# An antibody Fv against a DHH family phosphoesterase

The target is a DHH family phosphoesterase from Clostridioides difficile.

Target sequence: WEVQSKVSSIVLTQDMMNRNNISFNDVDGITTYTRDIKGIEVGILFKEKKQNEIKVSFRSKNYVDVSEIAKLFGGGGHVRAAGCTIRDSIDNAKKMVLEAVLKSI

Starting Fv, numbered sequentially along each chain: VH: EVQLQQSGTVLARPGTSVKMSCKASGYDSKHLNIHWVKQRPGQGLEWIGSIYTFLDYINYKQKFKGKAKLTAVTSASTAYMEVNSLTNEDSAVYYCTRFLFATGLDYWGQGTLVTVSA VL: DIQMTQTTSSLSASLGDRVTIGCRASQDIYSNFNWYQQKPDGAVRLLIYYASLLYSGVPSRFSGSGSGTHFSLTISNLEQEDIGTYFCHQGSIDNMTFGSGTKLEIK

The predicted pose of the binder on its target:
């Protein structure tokens, strides 16, 4: 997994949030935490709002413009903080987003 | 004012190949997310496959693997599809269409008619 | 492959009518479902995405409903320009499928 050494990600399914009594809106700070890990440039949160509706949040630390990555998926934001919505399975969302982030580092 | 402009009608002989084009304009994207769809006369729509240029992702419906080849030239905002080993079953209108991950297939080209006959 | 079934192949209706077109998926596709219109000249446009969301520029007399395996498109106050064939679609990025279409004619 050396290809992912500058990227961290967390996947939150609806089941995970329900089992841990976490509301959909309570997790917005987690993306910043994933980025702040030492050696990480881009942090990603995949949040399942409902089946086949995946909210993706990006944060970058130093040089990646995450707003440009979000635009590839019809989203947007700021150079350091952006988001998008992917209307497909969580597995497909992860596959496409991680590839895009890795190509941008 | 998004437009997908497809290449013109093709008359082809069995056993040959055809390469058709789909030129995108009118939107602020450095990259193409294009799907291709086949429609035989009097028939419905059949998905062929997709090409996403930034991701270097190409995917085909199983029946079209080896039959269709998707390529693109991003600097020209143009996607291509080549269909090889033509038979009468390949006579159809072929559409290109833009894919948005938050929406779907939102803009469609006008179609390219391919007629295969001896 | 996910099969998309439109049991009605053609419909005939009068101007001003309310029509409903149905579609069934062979397995649960949640709301990953769209409606397209093909005009008689072959032009195709997106009408409804994510089962019920109206695409930009589509008249509000079009509406979609359903989730899981059963979906419908409703056209209220039918107009002459609504002539065409309506296709349902499951939108999985790795293997999309369309319904066979429902042709709408005006009496």
């Amino acid at each position: 997994w050396e290809v992912q050494s500058k990227v961290s990600s967390i996947v939150l399914t609806q089941d995970m949030m329900n089992r841990n009594n976490i509301s959909f809106n309570d997790v917005d700070g987690i993306t910043t935490y994933t980025r702040d890990i030492k050696g990480i440039e881009v942090g990603i949160l995949f949040k399942e709002k409902k089946q086949n509706e995946i909210k993706v949040s990006f944060r970058s630390k130093n040089y990646v413009d995450v707003s440009e990555i979000a635009k590839l998926f019809g989203g947007g934001g700021h150079v350091r903080a952006a988001g998008c919505t992917i209307r497909d399975s969580i597995d497909n969302a992860k596959k496409m987003v991680l590839e895009a982030v890795l190509k941008s580092i | 004012e998004v437009q997908l402009q497809q290449s013109g009608t093709v008359l082809a002989r069995p056993g040959t190949s055809v390469k058709m084009s789909c030129k995108a304009s009118g939107y602020d994207s450095k990259h193409l997310n294009i799907h291709w769809v086949k429609q035989r006369p009097g028939q419905g729509l059949e998905w062929i496959g997709s090409i996403y240029t930034f991701l270097d992702y190409i995917n085909y419906k199983q029946k079209f693997k080896g039959k269709a080849k998707l390529t693109a030239v991003t600097s020209a905002s143009t996607a291509y599809m080549e269909v090889n080993s033509l038979t009468n079953e390949d006579s159809a209108v072929y559409y290109c269409t833009r894919f948005l991950f938050a929406t779907g297939l939102d803009y469609w080209g006008q179609g390219t008619l391919v007629t295969v006959s001896a | 492959d996910i099969q998309m079934t439109q049991t009605t192949s053609s419909l005939s209706a009068s101007l001003g009518d309310r029509v409903t077109i149905g579609c069934r998926a062979s397995q649960d596709i949640y709301s990953n479902f769209n409606w397209y219109q093909q005009k008689p000249d072959g032009a195709v446009r997106l009408l409804i995405y994510y089962a019920s969301l109206l695409y930009s520029g589509v008249p509000s007399r079009f509406s979609g409903s359903g989730s899981g395996t059963h979906f419908s498109l409703t056209i209220s106050n039918l107009e002459q320009e609504d002539i065409g064939t309506y296709f349902c679609h499951q939108g999985s990025i790795d293997n999309m499928t369309f319904g066979s279409g429902t042709k709408l004619e005006i009496k």

All structures and changes in binding described here are a computational model's predictions, not experimental observations.

## The heavy-chain CDR-H2 loop

The first mutant is heavy-chain Y52L, at a CDR-H2 tyrosine that rests against target Met96. It is predicted to destabilize the complex, so the starting design remains the running best. No reliable structure emerges, but leucine may be a poor substitute for a flat aromatic ring here.

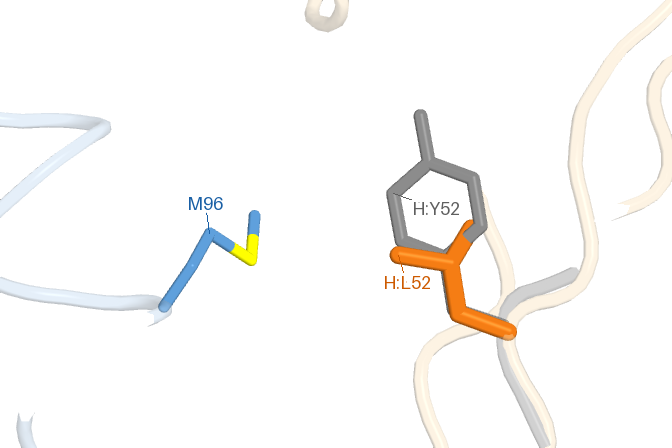
Heavy-chain Y52L beside target Met96, with the old side chain gray, the new one orange and target residues blue. These views use one predicted model apiece and draw its polar contacts as dashes; the text goes by what most predictions agree on, which may be fewer bonds.

Heavy-chain D56Q replaces an aspartate that lies against target Lys103 and forms a salt bridge with it. The substitution is computed to be strongly unfavorable. The mutant's binding geometry is uncertain, but a neutral amide cannot preserve the charge pair, which probably explains the loss.

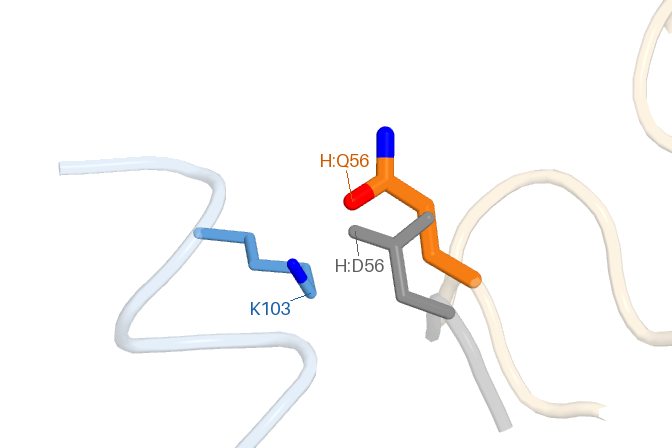
Heavy-chain D56Q beside target Lys103.

## Light-chain loops and their heavy-chain partners

Light-chain S92V alters a CDR-L3 serine that only grazes target Asp88 and Asn92. By the model, this mutant is less likely to bind. It cannot be placed with confidence, though a branched, nonpolar group may suit these polar neighbors poorly.

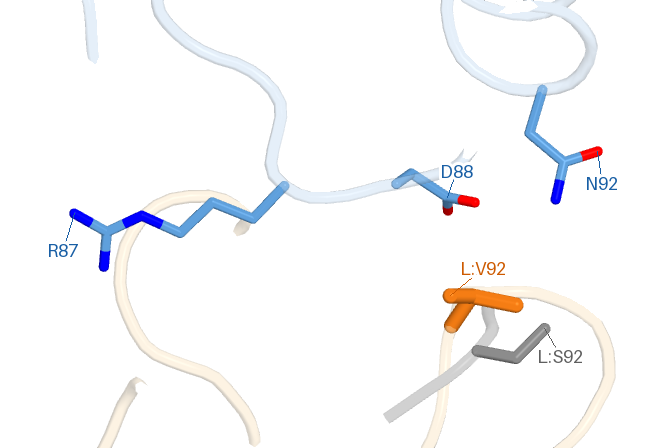
Light-chain S92V with target Arg87, Asp88 and Asn92.

The next mutant combines heavy-chain Y52F, at the tyrosine touching target Met96, with light-chain N32L, at a CDR-L1 asparagine touching target Asn52. The pair is predicted to stabilize the complex and becomes the running best.

Heavy-chain Phe52 just brushes target Leu72 and Phe73, while light-chain Leu32 reaches target Asn52, Arg87 and Asp88. Among other shifts, light-chain Tyr49 meets target Arg87, and heavy-chain Phe54 gains a backbone hydrogen bond to target Lys103. Keeping a ring in CDR-H2 while adding packing around the arginine may help, but neither substitution can be credited alone.

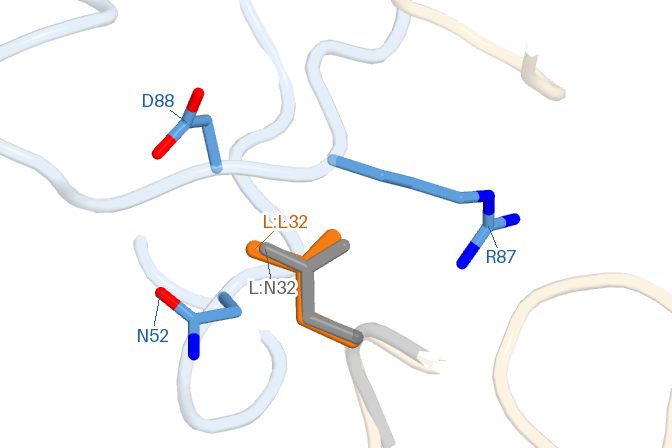
Light-chain N32L with target Asn52, Arg87 and Asp88.

Heavy-chain H31I comes with light-chain Y50Q. The CDR-H1 histidine contacts target Leu72, and the CDR-L2 tyrosine lies against target Asn52, Glu53 and Arg87 while hydrogen-bonding to the Gln51 backbone. Together they are predicted to be very harmful. There is no dependable structure to inspect, although losing the tyrosine's broad surface is a plausible contributor.

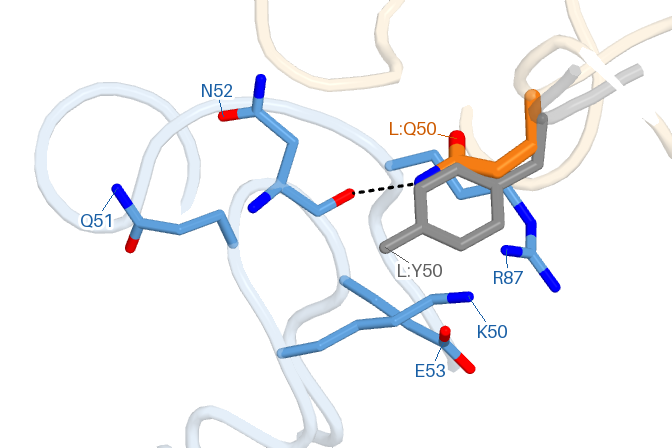
Light-chain Y50Q with target Lys50, Gln51, Asn52, Glu53 and Arg87.

Heavy-chain A102S is paired with the light-chain reversion L32N. The CDR-H3 alanine makes a backbone hydrogen bond to target Arg87, and the leucine touches target Asn52, Arg87 and Asp88. The pair is predicted to be harmless but no improvement, and is not kept.

Serine preserves the backbone bond, while asparagine contacts only target Asn52. The leucine's extra contacts may therefore matter little, unless the serine offsets their loss.

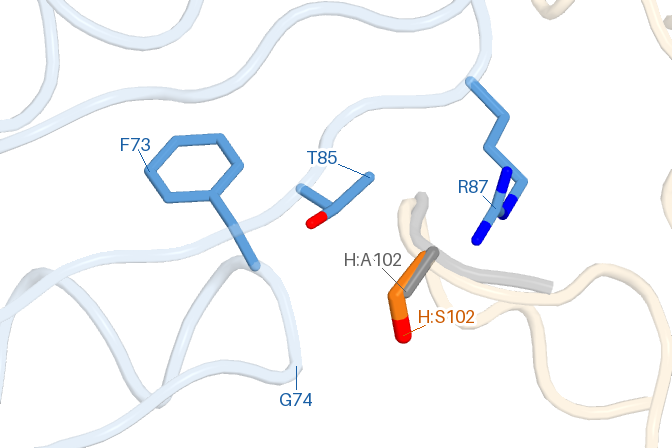
Heavy-chain A102S with target Phe73, Gly74, Thr85 and Arg87.

## The target's helical face

Heavy-chain F54E and light-chain I93V come together. The phenylalanine sits against target Leu72, Ala100 and Lys103, with a backbone hydrogen bond to the lysine. The isoleucine touches target Asn92 and Met96 and makes a backbone hydrogen bond to Asp88.

By the model, this mutant is far less likely to bind. Its contacts are unresolved, but burying a carboxylate on a largely nonpolar patch is probably costly, and the shorter valine may contribute too.

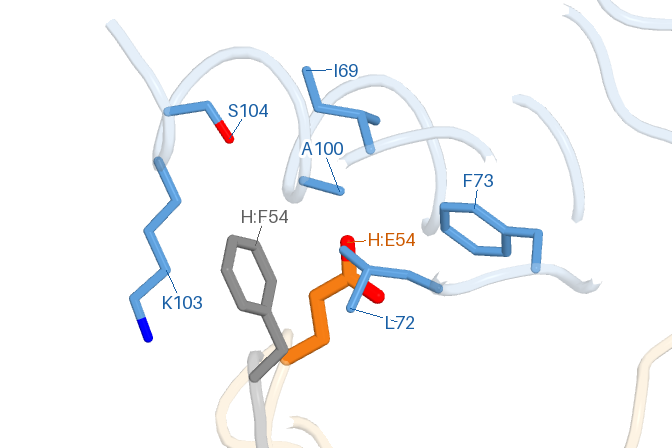
Heavy-chain F54E, overlaid on the earlier design's pose, near target Leu72, Phe73, Ala100 and Lys103.

Heavy-chain Y57S removes a CDR-H2 ring that leans on target Met96. It is computed to be unfavorable. Serine makes no lasting target contact, and light-chain Ile93 and Asp94 lose their contacts with target Asn92. A large side chain seems necessary to reach the methionine from here.

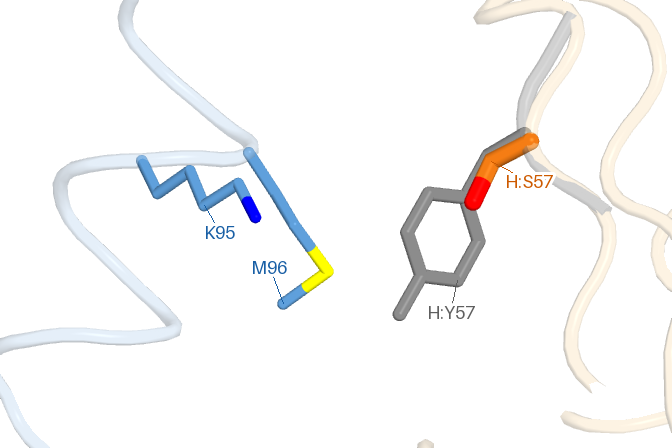
Heavy-chain Y57S with target Lys95 and Met96.

## The heavy-chain CDR-H3 loop

Heavy-chain T103S trims a methyl group from a threonine with no persistent target contact. This is predicted to destabilize the complex greatly. The model settles on no clear arrangement, and contacts do not explain the result; perhaps the branched threonine supports the loop's shape.

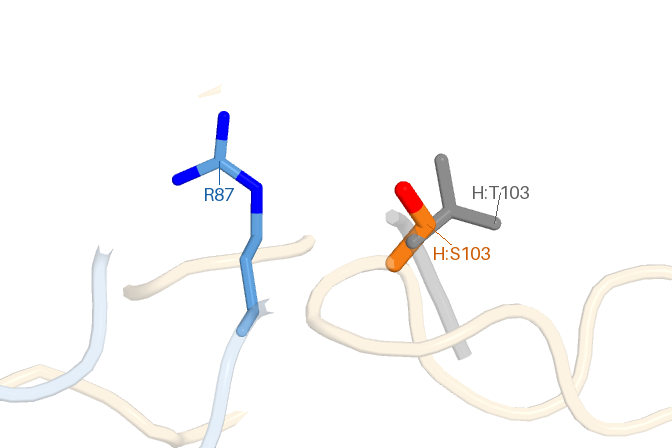
Heavy-chain T103S, overlaid on the earlier design's pose, near target Arg87.

Heavy-chain F54D and A102Y change both the ring on target Leu72, Ala100 and Lys103 and the alanine whose backbone bonds to target Arg87. The combination is computed to be highly unfavorable. Without a trustworthy structure, two explanations stay open: aspartate puts charge on a nonpolar patch, and tyrosine may crowd the target around Arg87.

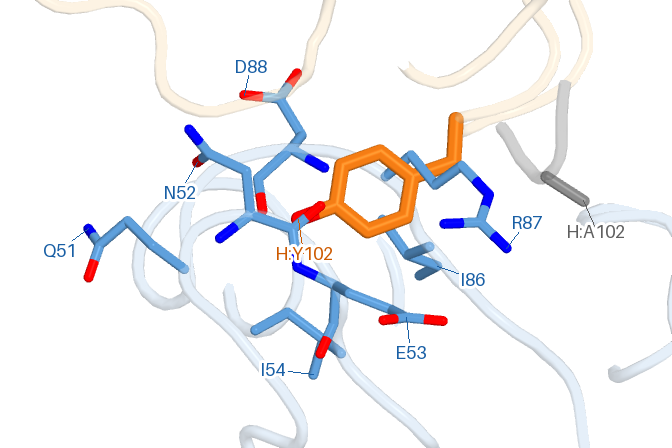
Heavy-chain A102Y, overlaid on the earlier design's pose, near target Asn52, Glu53, Ile86 and Arg87.

## In and around light-chain CDR-L1

Light-chain L32D and S92K replace the leucine against target Asn52, Arg87 and Asp88 and a serine that now hydrogen-bonds to Asp88. The mutant is predicted to be harmful. The new aspartate only skims target Asn52, the lysine finds no regular partner, and light-chain Tyr49 loses target Arg87. The charges apparently do not repay the lost packing and hydrogen bonding.

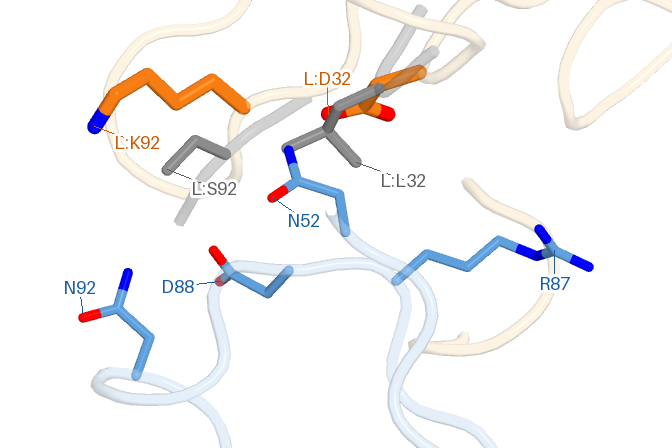
Light-chain L32D and S92K with target Asn52, Arg87, Asp88 and Asn92.

Heavy-chain F52M and light-chain Y30L exchange two rings for aliphatic side chains. The phenylalanine lightly touches target Leu72 and Phe73, and the tyrosine rests on target Gln51. The model finds this mutant much less likely to bind. Its placement is uncertain, and either ring, or both, may supply a shape that the replacement lacks.

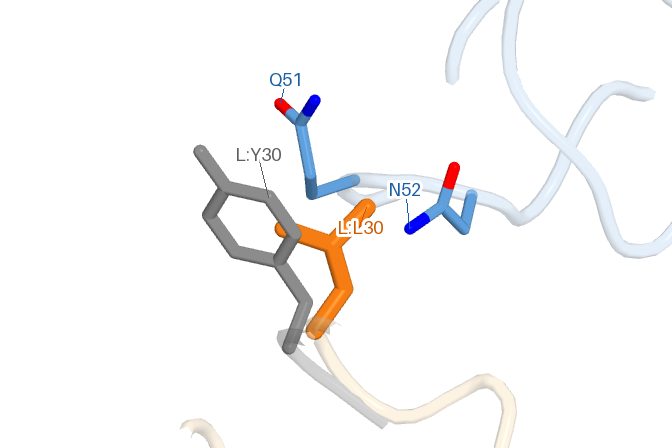
Light-chain Y30L, overlaid on the earlier design's pose, near target Gln51 and Asn52.

Light-chain F33L changes a CDR-L1 residue with no sustained target contact. It is predicted to be helpful and joins the running best. Leucine does not engage the target either, and neighboring light-chain Leu32 loses target Asp88. These contacts do not account for the gain, which might come from better packing within the antibody.

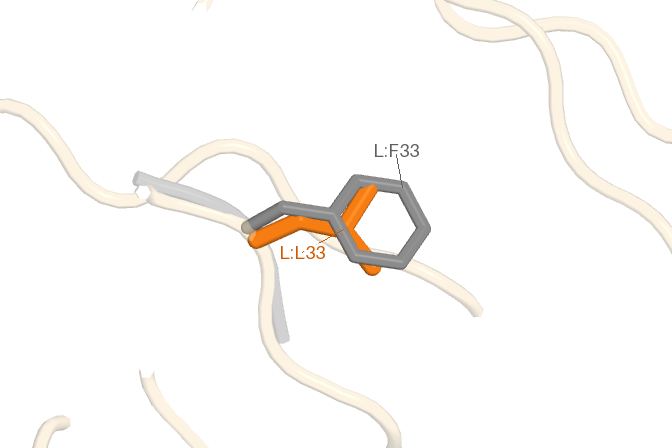
Light-chain F33L, with no target residue close enough to be drawn.

## Around target Gly74, Asn92 and Arg87

Heavy-chain L100N and light-chain D94N replace a leucine lying on target Gly74 and an aspartate hydrogen-bonded to target Asn92. The pair is computed to be favorable, and both substitutions enter the running best.

Heavy-chain Asn100 only grazes target Phe73 and Gly74. Light-chain Asn94 has no stable contact, and its neighbor Ile93 loses target Asp88, Asn92 and Met96. Meanwhile heavy-chain Lys30 gains a salt bridge to target Glu68, although heavy-chain Asp28 also brings a like charge near that glutamate. The interface may be shifting toward CDR-H1, but the two substitutions' roles cannot be separated.

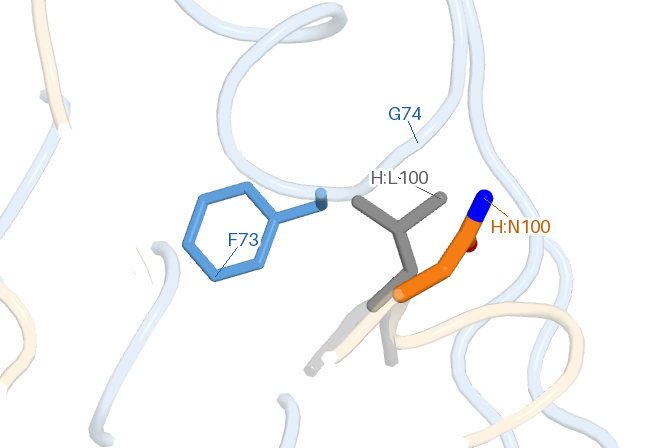
Heavy-chain L100N with target Phe73 and Gly74.

Light-chain L32D now appears alone, at a leucine resting on target Arg87. It is predicted to destabilize the complex. Yet the aspartate forms a salt bridge with that arginine and a hydrogen bond to target Asn52. Stripping water from a carboxylate, especially near acidic target Asp88, may cost more than these bonds return.

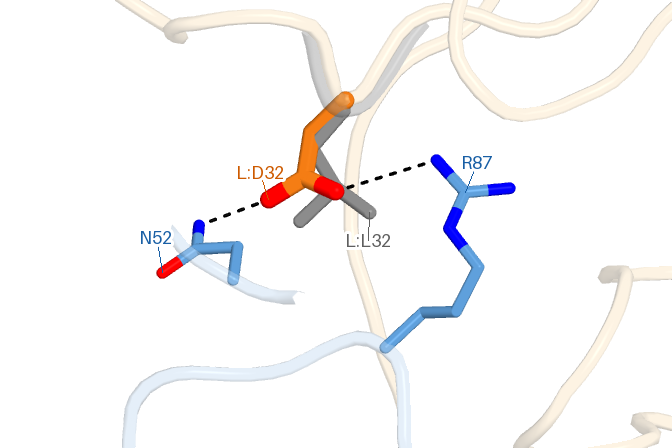
Light-chain L32D with target Asn52 and Arg87.

Light-chain Y49E replaces a framework tyrosine that also lies against target Arg87. By the model, the mutant is less likely to bind. Glutamate does form a salt bridge with the arginine, while light-chain Tyr50 trades target Asn52 for Lys50. The arginine's flat guanidinium group and aliphatic stem seem better served by a ring than by an opposite charge.

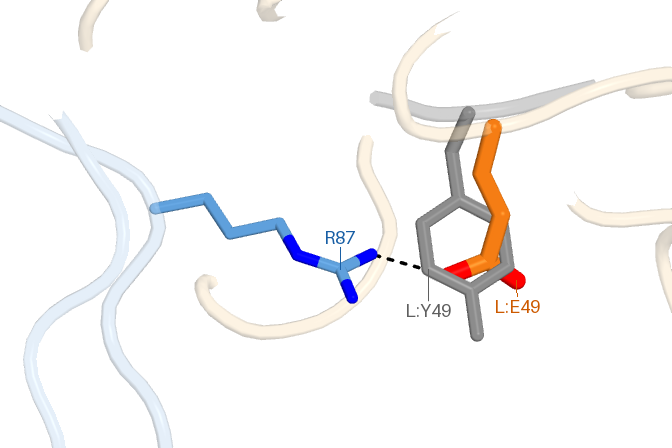
Light-chain Y49E beside target Arg87.

## The whole interface

The best design overall carries heavy-chain Y52F and L100N with light-chain N32L, F33L and D94N. By the model, it is far more likely to bind than the starting Fv.

Final sequence: VH: EVQLQQSGTVLARPGTSVKMSCKASGYDSKHLNIHWVKQRPGQGLEWIGSIFTFLDYINYKQKFKGKAKLTAVTSASTAYMEVNSLTNEDSAVYYCTRFNFATGLDYWGQGTLVTVSA VL: DIQMTQTTSSLSASLGDRVTIGCRASQDIYSLLNWYQQKPDGAVRLLIYYASLLYSGVPSRFSGSGSGTHFSLTISNLEQEDIGTYFCHQGSINNMTFGSGTKLEIK

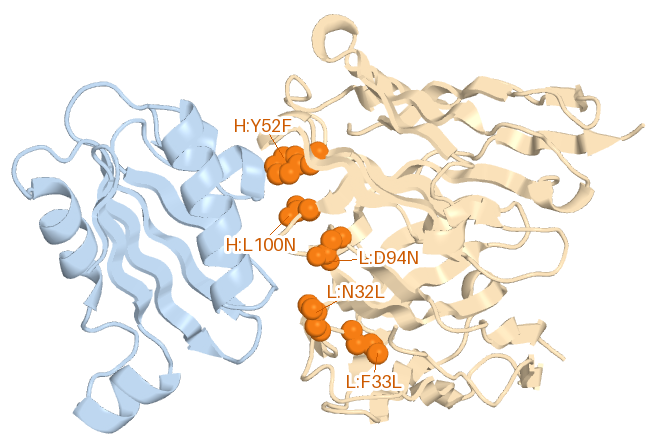
The final complex, with the target pale blue, the binder pale orange and side chains that differ from the start as orange spheres.

On the target's helices, the predictions favor aromatic and nonpolar cover: heavy-chain Phe54 on target Leu72 and Ala100, and heavy-chain Tyr57 on target Met96. They also favor a ring at heavy-chain position 52 and an aspartate at 56 to pair with target Lys103. Heavy-chain Phe101, never varied, contacts target Phe73, Ile86 and Met96.

Around target Arg87, they favor backbone hydrogen bonds from heavy-chain Phe101 and a probably small residue at 102, with threonine retained at 103. The light chain is best given Tyr49, a neutral residue at 32 and leucine at 33. Keeping light-chain Tyr30 and Tyr50 is supported only by double mutants.

The predictions disfavor acids at light-chain positions 32 and 49, even when salt bridges form, and probably at heavy-chain position 54. They also argue against removing interface rings or assuming that a loop residue without target contacts is free to change.